Q: The target is an SCP2 domain-containing protein from Rhodobacterales, with this sequence: MFTNLTRTAGPGSKVAAMAPLLDMKLMLSSDTDDVLVTIREGAVTQCTPGPHVMASYDTRLVATTEAWTEYLAAVPRPGYHDIFALLRAGSIRFEGNLLPMMQNLLYIKRLLASLRPEVTA

The starting nanobody, numbered sequentially along its chain, is: QLQLVESGGGLVQAGGSMRLSCAASRNVFYINVGWHRQAPGKQRELVAKIFMDETEYADSVKGRFTISRDNTKNTVYLQMNSLKVEDTAVYYCAADDKPDGRRYWGQGTQVTVSS

The two are predicted to dock like this:
């Protein structure tokens, strides 16, 4: 689900250019997956699928597979289009040190949205 | 895992005021925390919710009750003013966590409004 981030937000990507000083580890979790996203200078350099034993991360985003699928649709429905809408509904949980994410919130939203299929006109 | 503990309930005369507290085991700014109540023989009903800086109220309590949060204490409050006998209930705080497949509840605190 999340391993495409190395392609969509890797070195040289438009997403990586938005936070060129950001180093963090972001854990993305669904019902079945725990993917550790390593971000160096704004670029996703590695996506490490689980299972994990005592993995070190800064921020973890935990949602159901259904919630992620709705959020990552090409055109998400209202209520599923924004991680804070998911948060309000209790469909996602934020864990860990949230500061790196909150200080770079636009970047994180663009990073996650980069996984959405392209909308063809 | 989230733990929620209510306190502050008791006996109050109609027209009086009372403040309930919901102490959480961790920061709740990014959690939609709700107060619910259940009167004898009635279904449990939502009273108020708070999420970040947003609040919602049931119509039956608008203008009388105020929900608030102190993030330094991980505590959500329900200020209840102009209390009526019909507000008599056990009050619970709750939060949904669909990734855990559950809603977390506190143990409840009794509010009794006498005439």
């Amino acid at each position: 689900m999340f391993t495409n981030l190395t392609r969509t937000a890797g070195p040289g990507s438009k997403v990586a250019a938005m936070a060129p000083l950001l180093d963090m580890k972001l854990m993305l979790s669904s019902d079945t997956d725990d993917v550790l996203v390593t971000i160096r200078e704004g670029a996703v350099t590695q996506c490490t699928p689980g299972p994990h034993v005592m993995a070190s991360y800064d921020t973890r985003l935990v949602a159901t597979t259904e919630a992620w699928t709705e959020y990552l649709a090409a055109v998400p429905r209202p209520g599923y289009h924004d991680i804070f809408a998911l948060l309000r509904a209790g469909s996602i949980r934020f864990e860990g040190n949230l500061l790196p994410m909150m200080q770079n919130l636009l970047y994180i939203k663009r990073l996650l949205a980069s996984l959405r299929p392209e909308v063809t006109a | 895992q989230l733990q929620l503990v209510e306190s502050g309930g008791g006996l109050v005369q109609a027209g009086g005021s009372m403040r309930l507290s919901c102490a959480a085991s961790r920061n709740v700014f990014y959690i939609n925390v709700g107060w619910h109540r259940q009167a004898p023989g009635k279904q449990r009903e939502l009273v108020a919710k708070i999420f970040m800086d947003e609040t919602e109220y049931a119509d039956s309590v608008k203008g009388r009750f105020t929900i608030s949060r102190d993030n330094t204490k991980n505590t959500v409050y329900l200020q209840m003013n102009s209390l009526k006998v019909e507000d008599t209930a056990v009050y619970y705080c709750a939060a949904d966590d669909k990734p855990d497949g559950r809603r977390y509840w506190g143990q409840g605190t009794q509010v009794t409004v006498s005439s």

A: Every structure and outcome here comes from computational prediction, and none from a binding measurement.

Q: What happens when the nanobody's Arg26, in CDR1, is mutated to Val?

A: The mutation is predicted to destabilize the complex greatly. Arg26 sits near the target's Arg93, so removing a positive charge might seem helpful, yet with valine the nanobody has no reliable placement. Relieving the repulsion is apparently not enough, and the starting design remains the current lead.

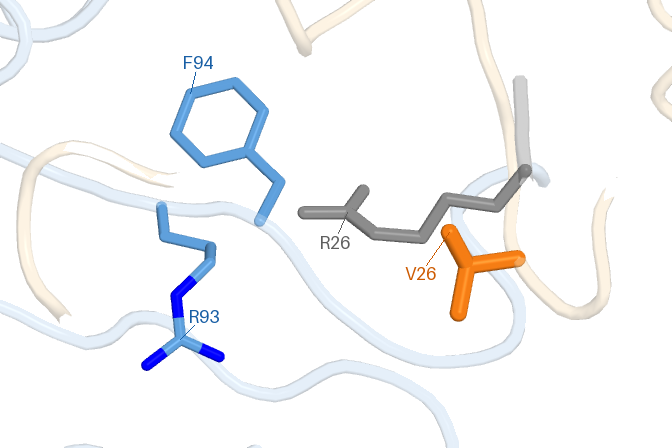
Arg26 to Val near the target's Arg93 and Phe94, with the old side chain gray, the new one orange and target residues blue. The close-ups each come from a single predicted structure, whose polar contacts are dashed; the discussion ignores those that don't recur across predictions.

Q: What about Asp97 to Pro, in CDR3?

A: A large destabilization is predicted. Asp97 rests against the target's Arg93 and forms a salt bridge with it. Proline removes the charge and restricts the backbone, and either could explain why the binding mode becomes uncertain.

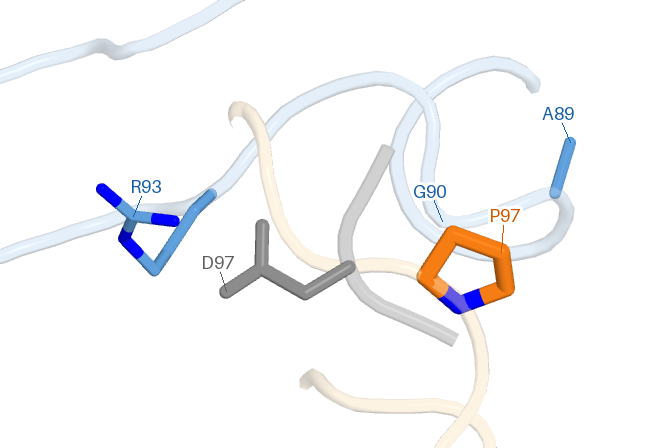
Asp97 to Pro, overlaid on the earlier pose, with the target's Ala89, Gly90 and Arg93.

Q: And Glu54 to Ile, in CDR2?

A: This is also predicted to destabilize the complex sharply. Glu54 makes a salt bridge with the target's Arg88, which a hydrocarbon side chain cannot replace. No dependable arrangement emerges with isoleucine, suggesting that the charge pair helps position CDR2.

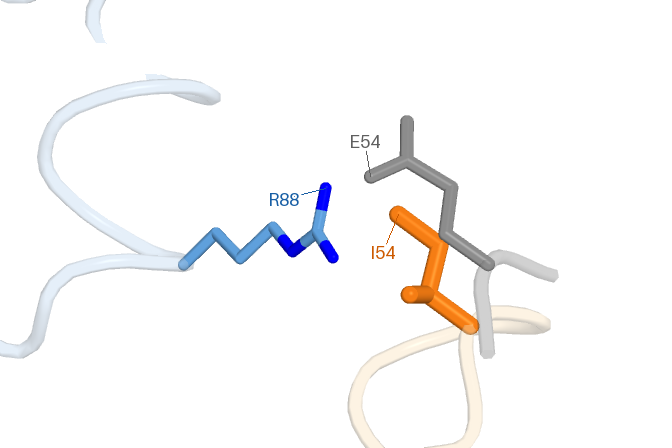
Glu54 to Ile beside the target's Arg88.

Q: How does Lys98 to Gly, in CDR3, fare?

A: The predicted complex is far less stable, with no clear docking geometry. Lys98 lies against the target's Gly90 and Ser91, hydrogen-bonds to the backbone of Ala89 and pairs backbone to backbone with Gly90. Glycine could in principle keep that last bond, but it gives up the side chain and probably loosens the loop.

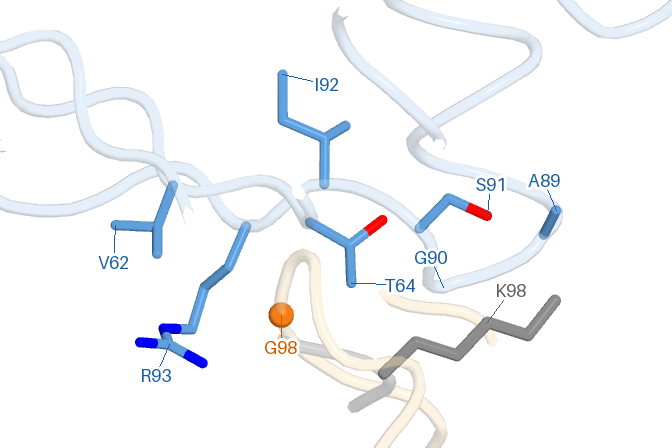
Lys98 to Gly, overlaid on the earlier pose, with target residues including Ala89, Gly90 and Ser91.

Q: What does Arg26 to Trp do?

A: It is predicted to stabilize the complex, and this design becomes the current lead. Where arginine brings a like charge close to the target's Arg93, tryptophan packs against that residue. An aromatic ring is a good partner for arginine's flat, positive end, which plausibly explains the gain. Elsewhere, the nanobody's Tyr30 loses contact with the target's Phe84.

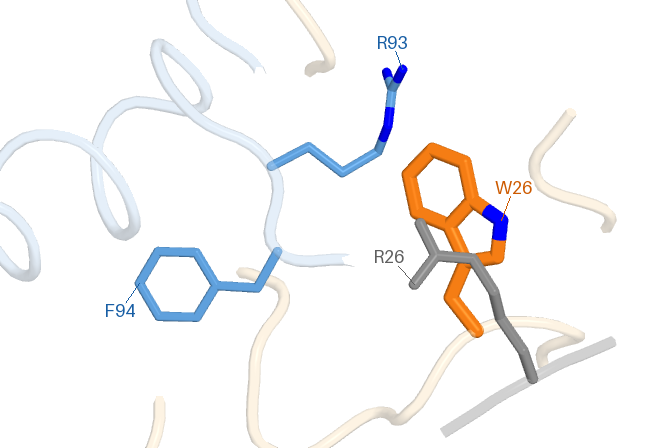
Arg26 to Trp near the target's Arg93 and Phe94.

Q: With Trp26 carried forward, what comes of Tyr30 to Asn, in CDR1?

A: The prediction is a severe destabilization. Tyr30 sits on a hydrophobic patch formed by the target's Leu87, Phe94, Leu98 and Met102. Asparagine is small and polar, probably a poor cover for that surface, and the nanobody can no longer be placed with confidence.

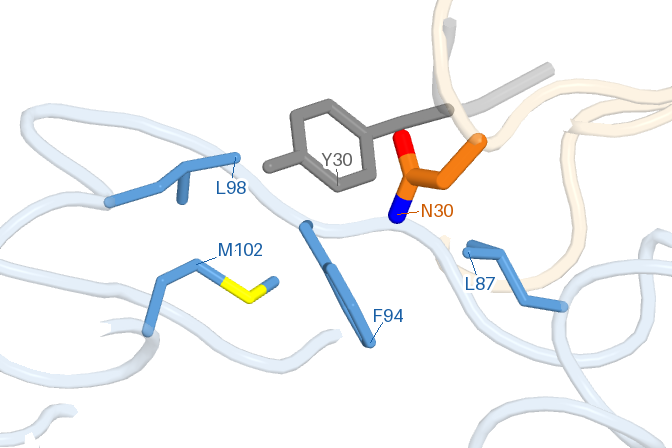
Tyr30 to Asn, overlaid on the earlier pose, with the target's Leu87, Phe94, Leu98 and Met102.

Q: And Tyr30 to Leu?

A: Leucine, too, is predicted to destabilize the complex greatly, leaving its geometry unresolved. It is hydrophobic like the patch under Tyr30, but shorter than tyrosine and without a ring. Hydrophobicity alone seems insufficient here.

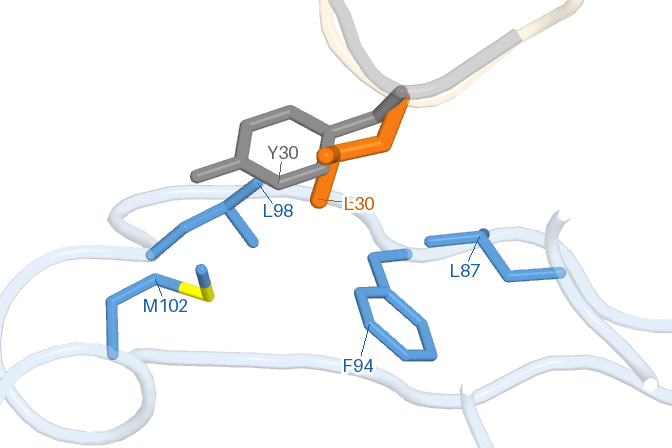
Tyr30 to Leu with the target's Leu87, Phe94, Leu98 and Met102.

Q: What is the effect of Phe51 to Leu, in CDR2?

A: Predicted stability falls steeply. Phe51 leans on Leu87 and Arg88 in a target helix, whereas the leucine design has no trustworthy fit. The broad ring may span those neighbors in a way that a smaller, branched side chain cannot.

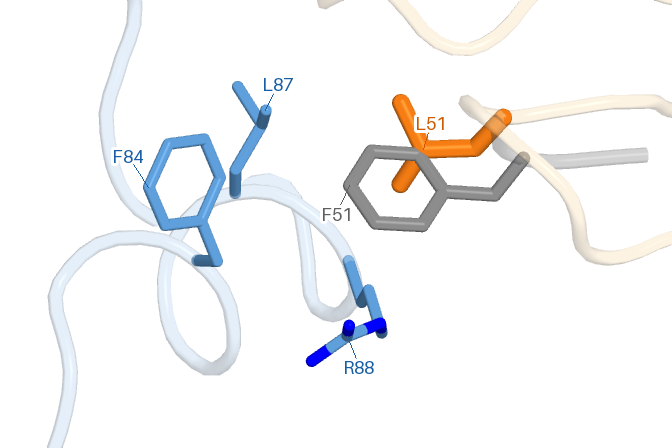
Phe51 to Leu with the target's Phe84, Leu87 and Arg88.

Q: How about Tyr30 to Ile?

A: It is predicted to destabilize the complex heavily, and no convincing interface forms. Isoleucine branches close to the backbone and probably cannot reach across the target's Leu87, Phe94, Leu98 and Met102 as tyrosine does. Together with asparagine and leucine, it points to a need for a large aromatic residue.

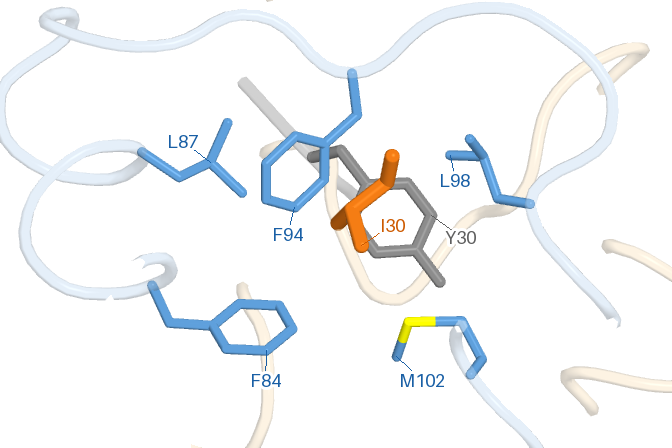
Tyr30 to Ile with the target's Phe84, Leu87, Phe94, Leu98 and Met102.

Q: What happens with Asp97 to Ser?

A: The design is predicted to form a much less stable complex, in an uncertain orientation. Serine is small and polar but cannot reproduce the salt bridge to the target's Arg93. Since it lacks proline's backbone restriction, the lost charge is the simpler explanation for both results.

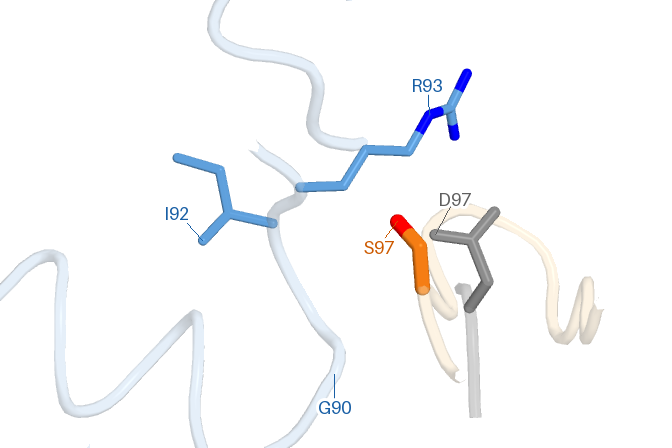
Asp97 to Ser with the target's Gly90, Ile92 and Arg93.

Q: And Pro99 to Met, in CDR3?

A: Strong destabilization is the predicted result. In the current lead, Pro99 nestles against the target's Val62, Ala63 and Ser91, while the methionine design has no well-defined position. A long, flexible side chain may fit that spot poorly, and the loop may also depend on proline's rigidity.

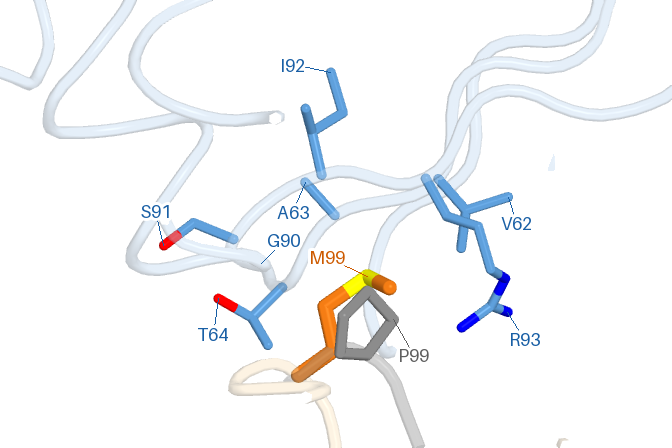
Pro99 to Met with target residues including Val62, Ala63 and Ser91.

Q: How does Phe51 to Met compare with the current lead?

A: It is predicted to destabilize the complex by a wide margin. Methionine is hydrophobic and adaptable, yet no reliable contacts replace those of Phe51 with the target's Leu87 and Arg88. As with leucine, the missing aromatic face is a likely cause.

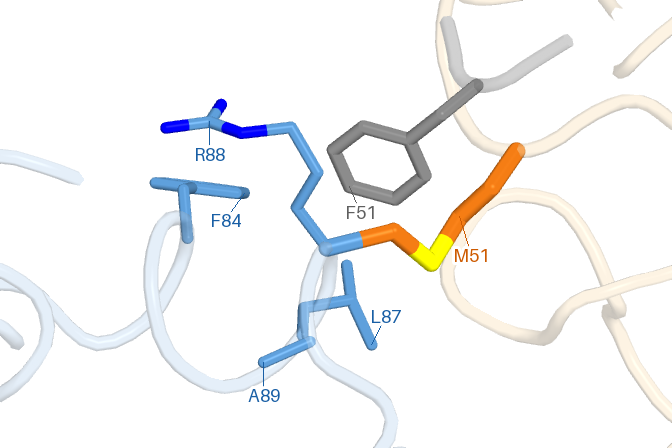
Phe51 to Met with the target's Phe84, Leu87, Arg88 and Ala89.

Q: What about Pro99 to Glu?

A: The modelled complex is greatly destabilized, and its arrangement is in doubt. Glutamate would bring a charge to where proline meets the target's nonpolar Val62 and Ala63. Uncharged methionine also fares badly, though, so the shared problem may be the loss of proline's compact, rigid ring.

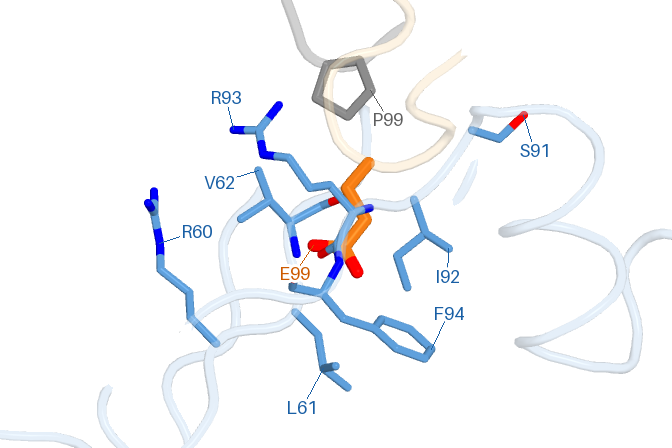
Pro99 to Glu, overlaid on the earlier pose, with target residues including Val62, Ser91 and Arg93.

Q: What does Asp97 to Met give?

A: It gives a large predicted destabilization. Methionine could in principle lie along the target's Arg93 as aspartate does, but it offers no opposite charge. The nanobody finds no settled position, so packing does not appear to substitute for the salt bridge.

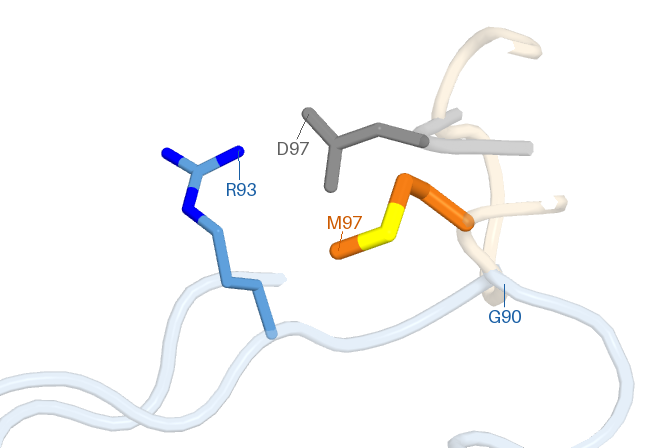
Asp97 to Met, overlaid on the earlier pose, with the target's Gly90 and Arg93.

Q: And Trp26 to Leu?

A: This mutation is predicted to destabilize the complex severely, so Trp26 stays. Its contact with the target's Arg93 gives way to an ill-defined interface. Leucine and valine are both branched and aliphatic, whereas tryptophan and the original arginine are longer and end in flat groups, so reach and shape may matter here as well as charge.

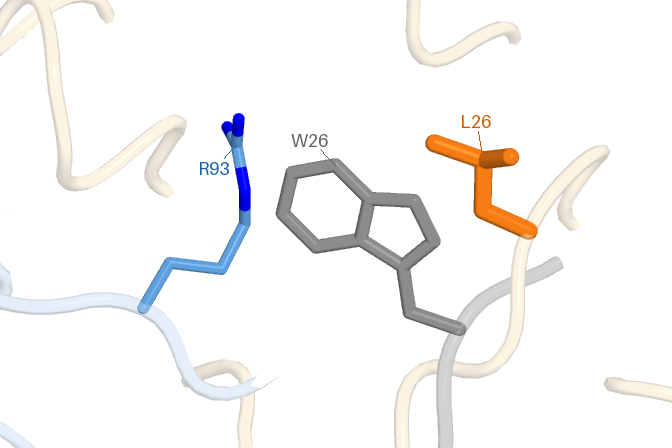
Trp26 to Leu beside the target's Arg93.

Q: How does Lys98 to Leu turn out?

A: A major loss of stability is predicted, with no credible docking. Leucine restores bulk that glycine lacks, but its side chain cannot donate a hydrogen bond. Its branched shape may also sit less well than lysine's slender chain along the target's Gly90 and Ser91.

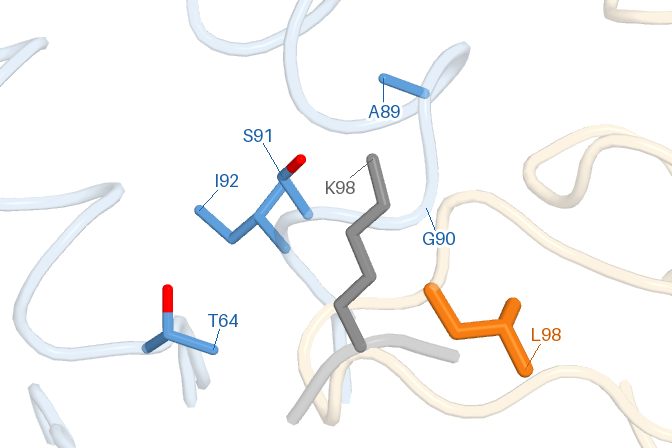
Lys98 to Leu, overlaid on the earlier pose, with target residues including Ala89, Gly90 and Ser91.

Q: What is the effect of Asp96 to Leu, in CDR3?

A: It is predicted to stabilize the complex greatly, making this design the current lead. Both residues only graze the target's Ala89 and Gly90, and the nanobody's Lys98 loses its hydrogen bond to the Ala89 backbone, so the contacts do not explain the gain. Leucine might remove a poorly accommodated charge or favor a useful CDR3 shape.

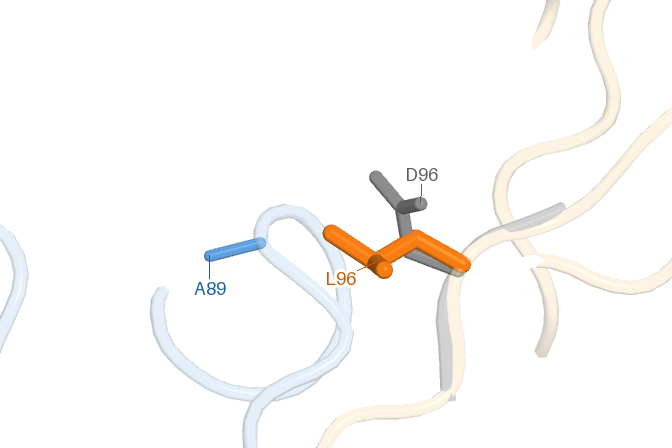
Asp96 to Leu near the target's Ala89.

Q: With Trp26 and Leu96 in place, what about Lys98 to His?

A: Histidine is predicted to destabilize the complex sharply, leaving the binding mode unclear. In the current lead, Lys98 still lies along the target's Gly90 and Ser91 and keeps its backbone bond to Gly90. Glycine, leucine and histidine all lack lysine's length and dependable positive charge, and either feature could matter.

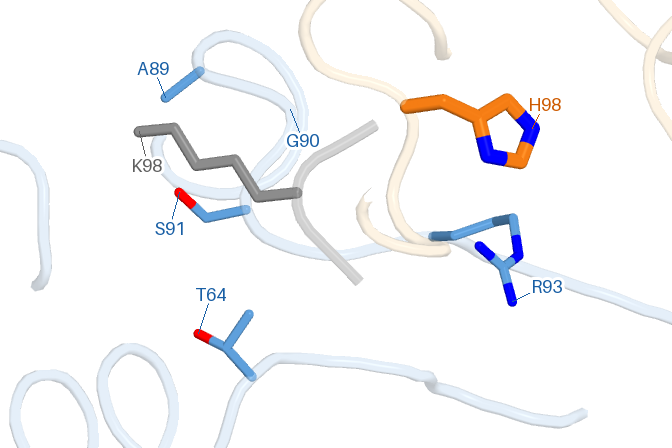
Lys98 to His, overlaid on the earlier pose, with target residues including Ala89, Gly90 and Ser91.

Q: And Asp97 to Tyr?

A: The complex is predicted to be strongly destabilized, with no secure placement for the nanobody. Although an aromatic ring suits the target's Arg93 from position 26, it does not appear to replace the salt bridge from position 97. Proline, serine, methionine and tyrosine differ widely, but all remove the negative charge.

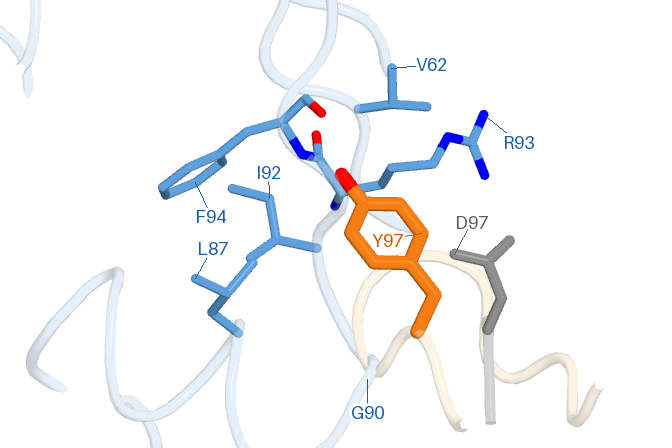
Asp97 to Tyr, overlaid on the earlier pose, with target residues including Gly90, Ile92 and Arg93.

Q: Which design is best overall?

A: The one combining Arg26 to Trp and Asp96 to Leu. It has a confidently modelled interface and is predicted to form a far more stable complex than the starting nanobody. Its sequence is: QLQLVESGGGLVQAGGSMRLSCAASWNVFYINVGWHRQAPGKQRELVAKIFMDETEYADSVKGRFTISRDNTKNTVYLQMNSLKVEDTAVYYCAALDKPDGRRYWGQGTQVTVSS

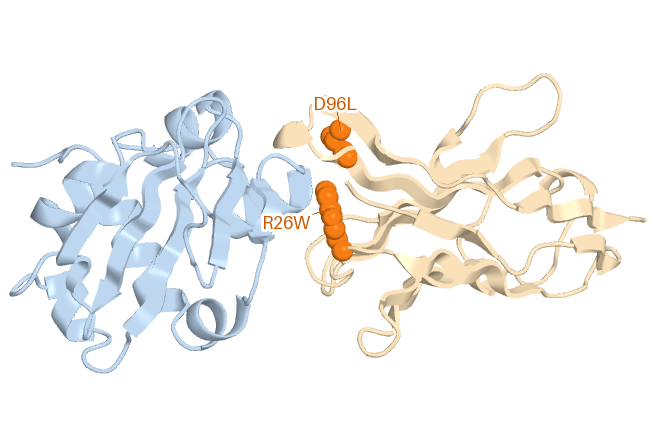
The whole final complex, with the target pale blue, the nanobody pale orange and its Trp26 and Leu96 side chains as orange spheres.

Q: What does this target want from a binder?

A: The predictions favor aromatic side chains at three nanobody positions: Trp26 against the target's Arg93, Tyr30 on its patch of Leu87, Phe94, Leu98 and Met102, and Phe51 over its Leu87 and Arg88. They also favor acidic partners for the target's arginines, with Glu54 facing Arg88 and Asp97 facing Arg93. In CDR3, they prefer the long Lys98 and rigid Pro99 beside the target's Gly90 and Ser91 loop, and leucine over aspartate at position 96.

The nanobody's Asn32 bonds to the target's Arg88 backbone, its Met52 touches Phe84 and its Asp100 pairs with Arg93, but no mutation tests their importance.

The predictions argue against trading the aromatic rings for aliphatic or small polar side chains, neutralizing Glu54 or Asp97, or replacing Lys98 or Pro99.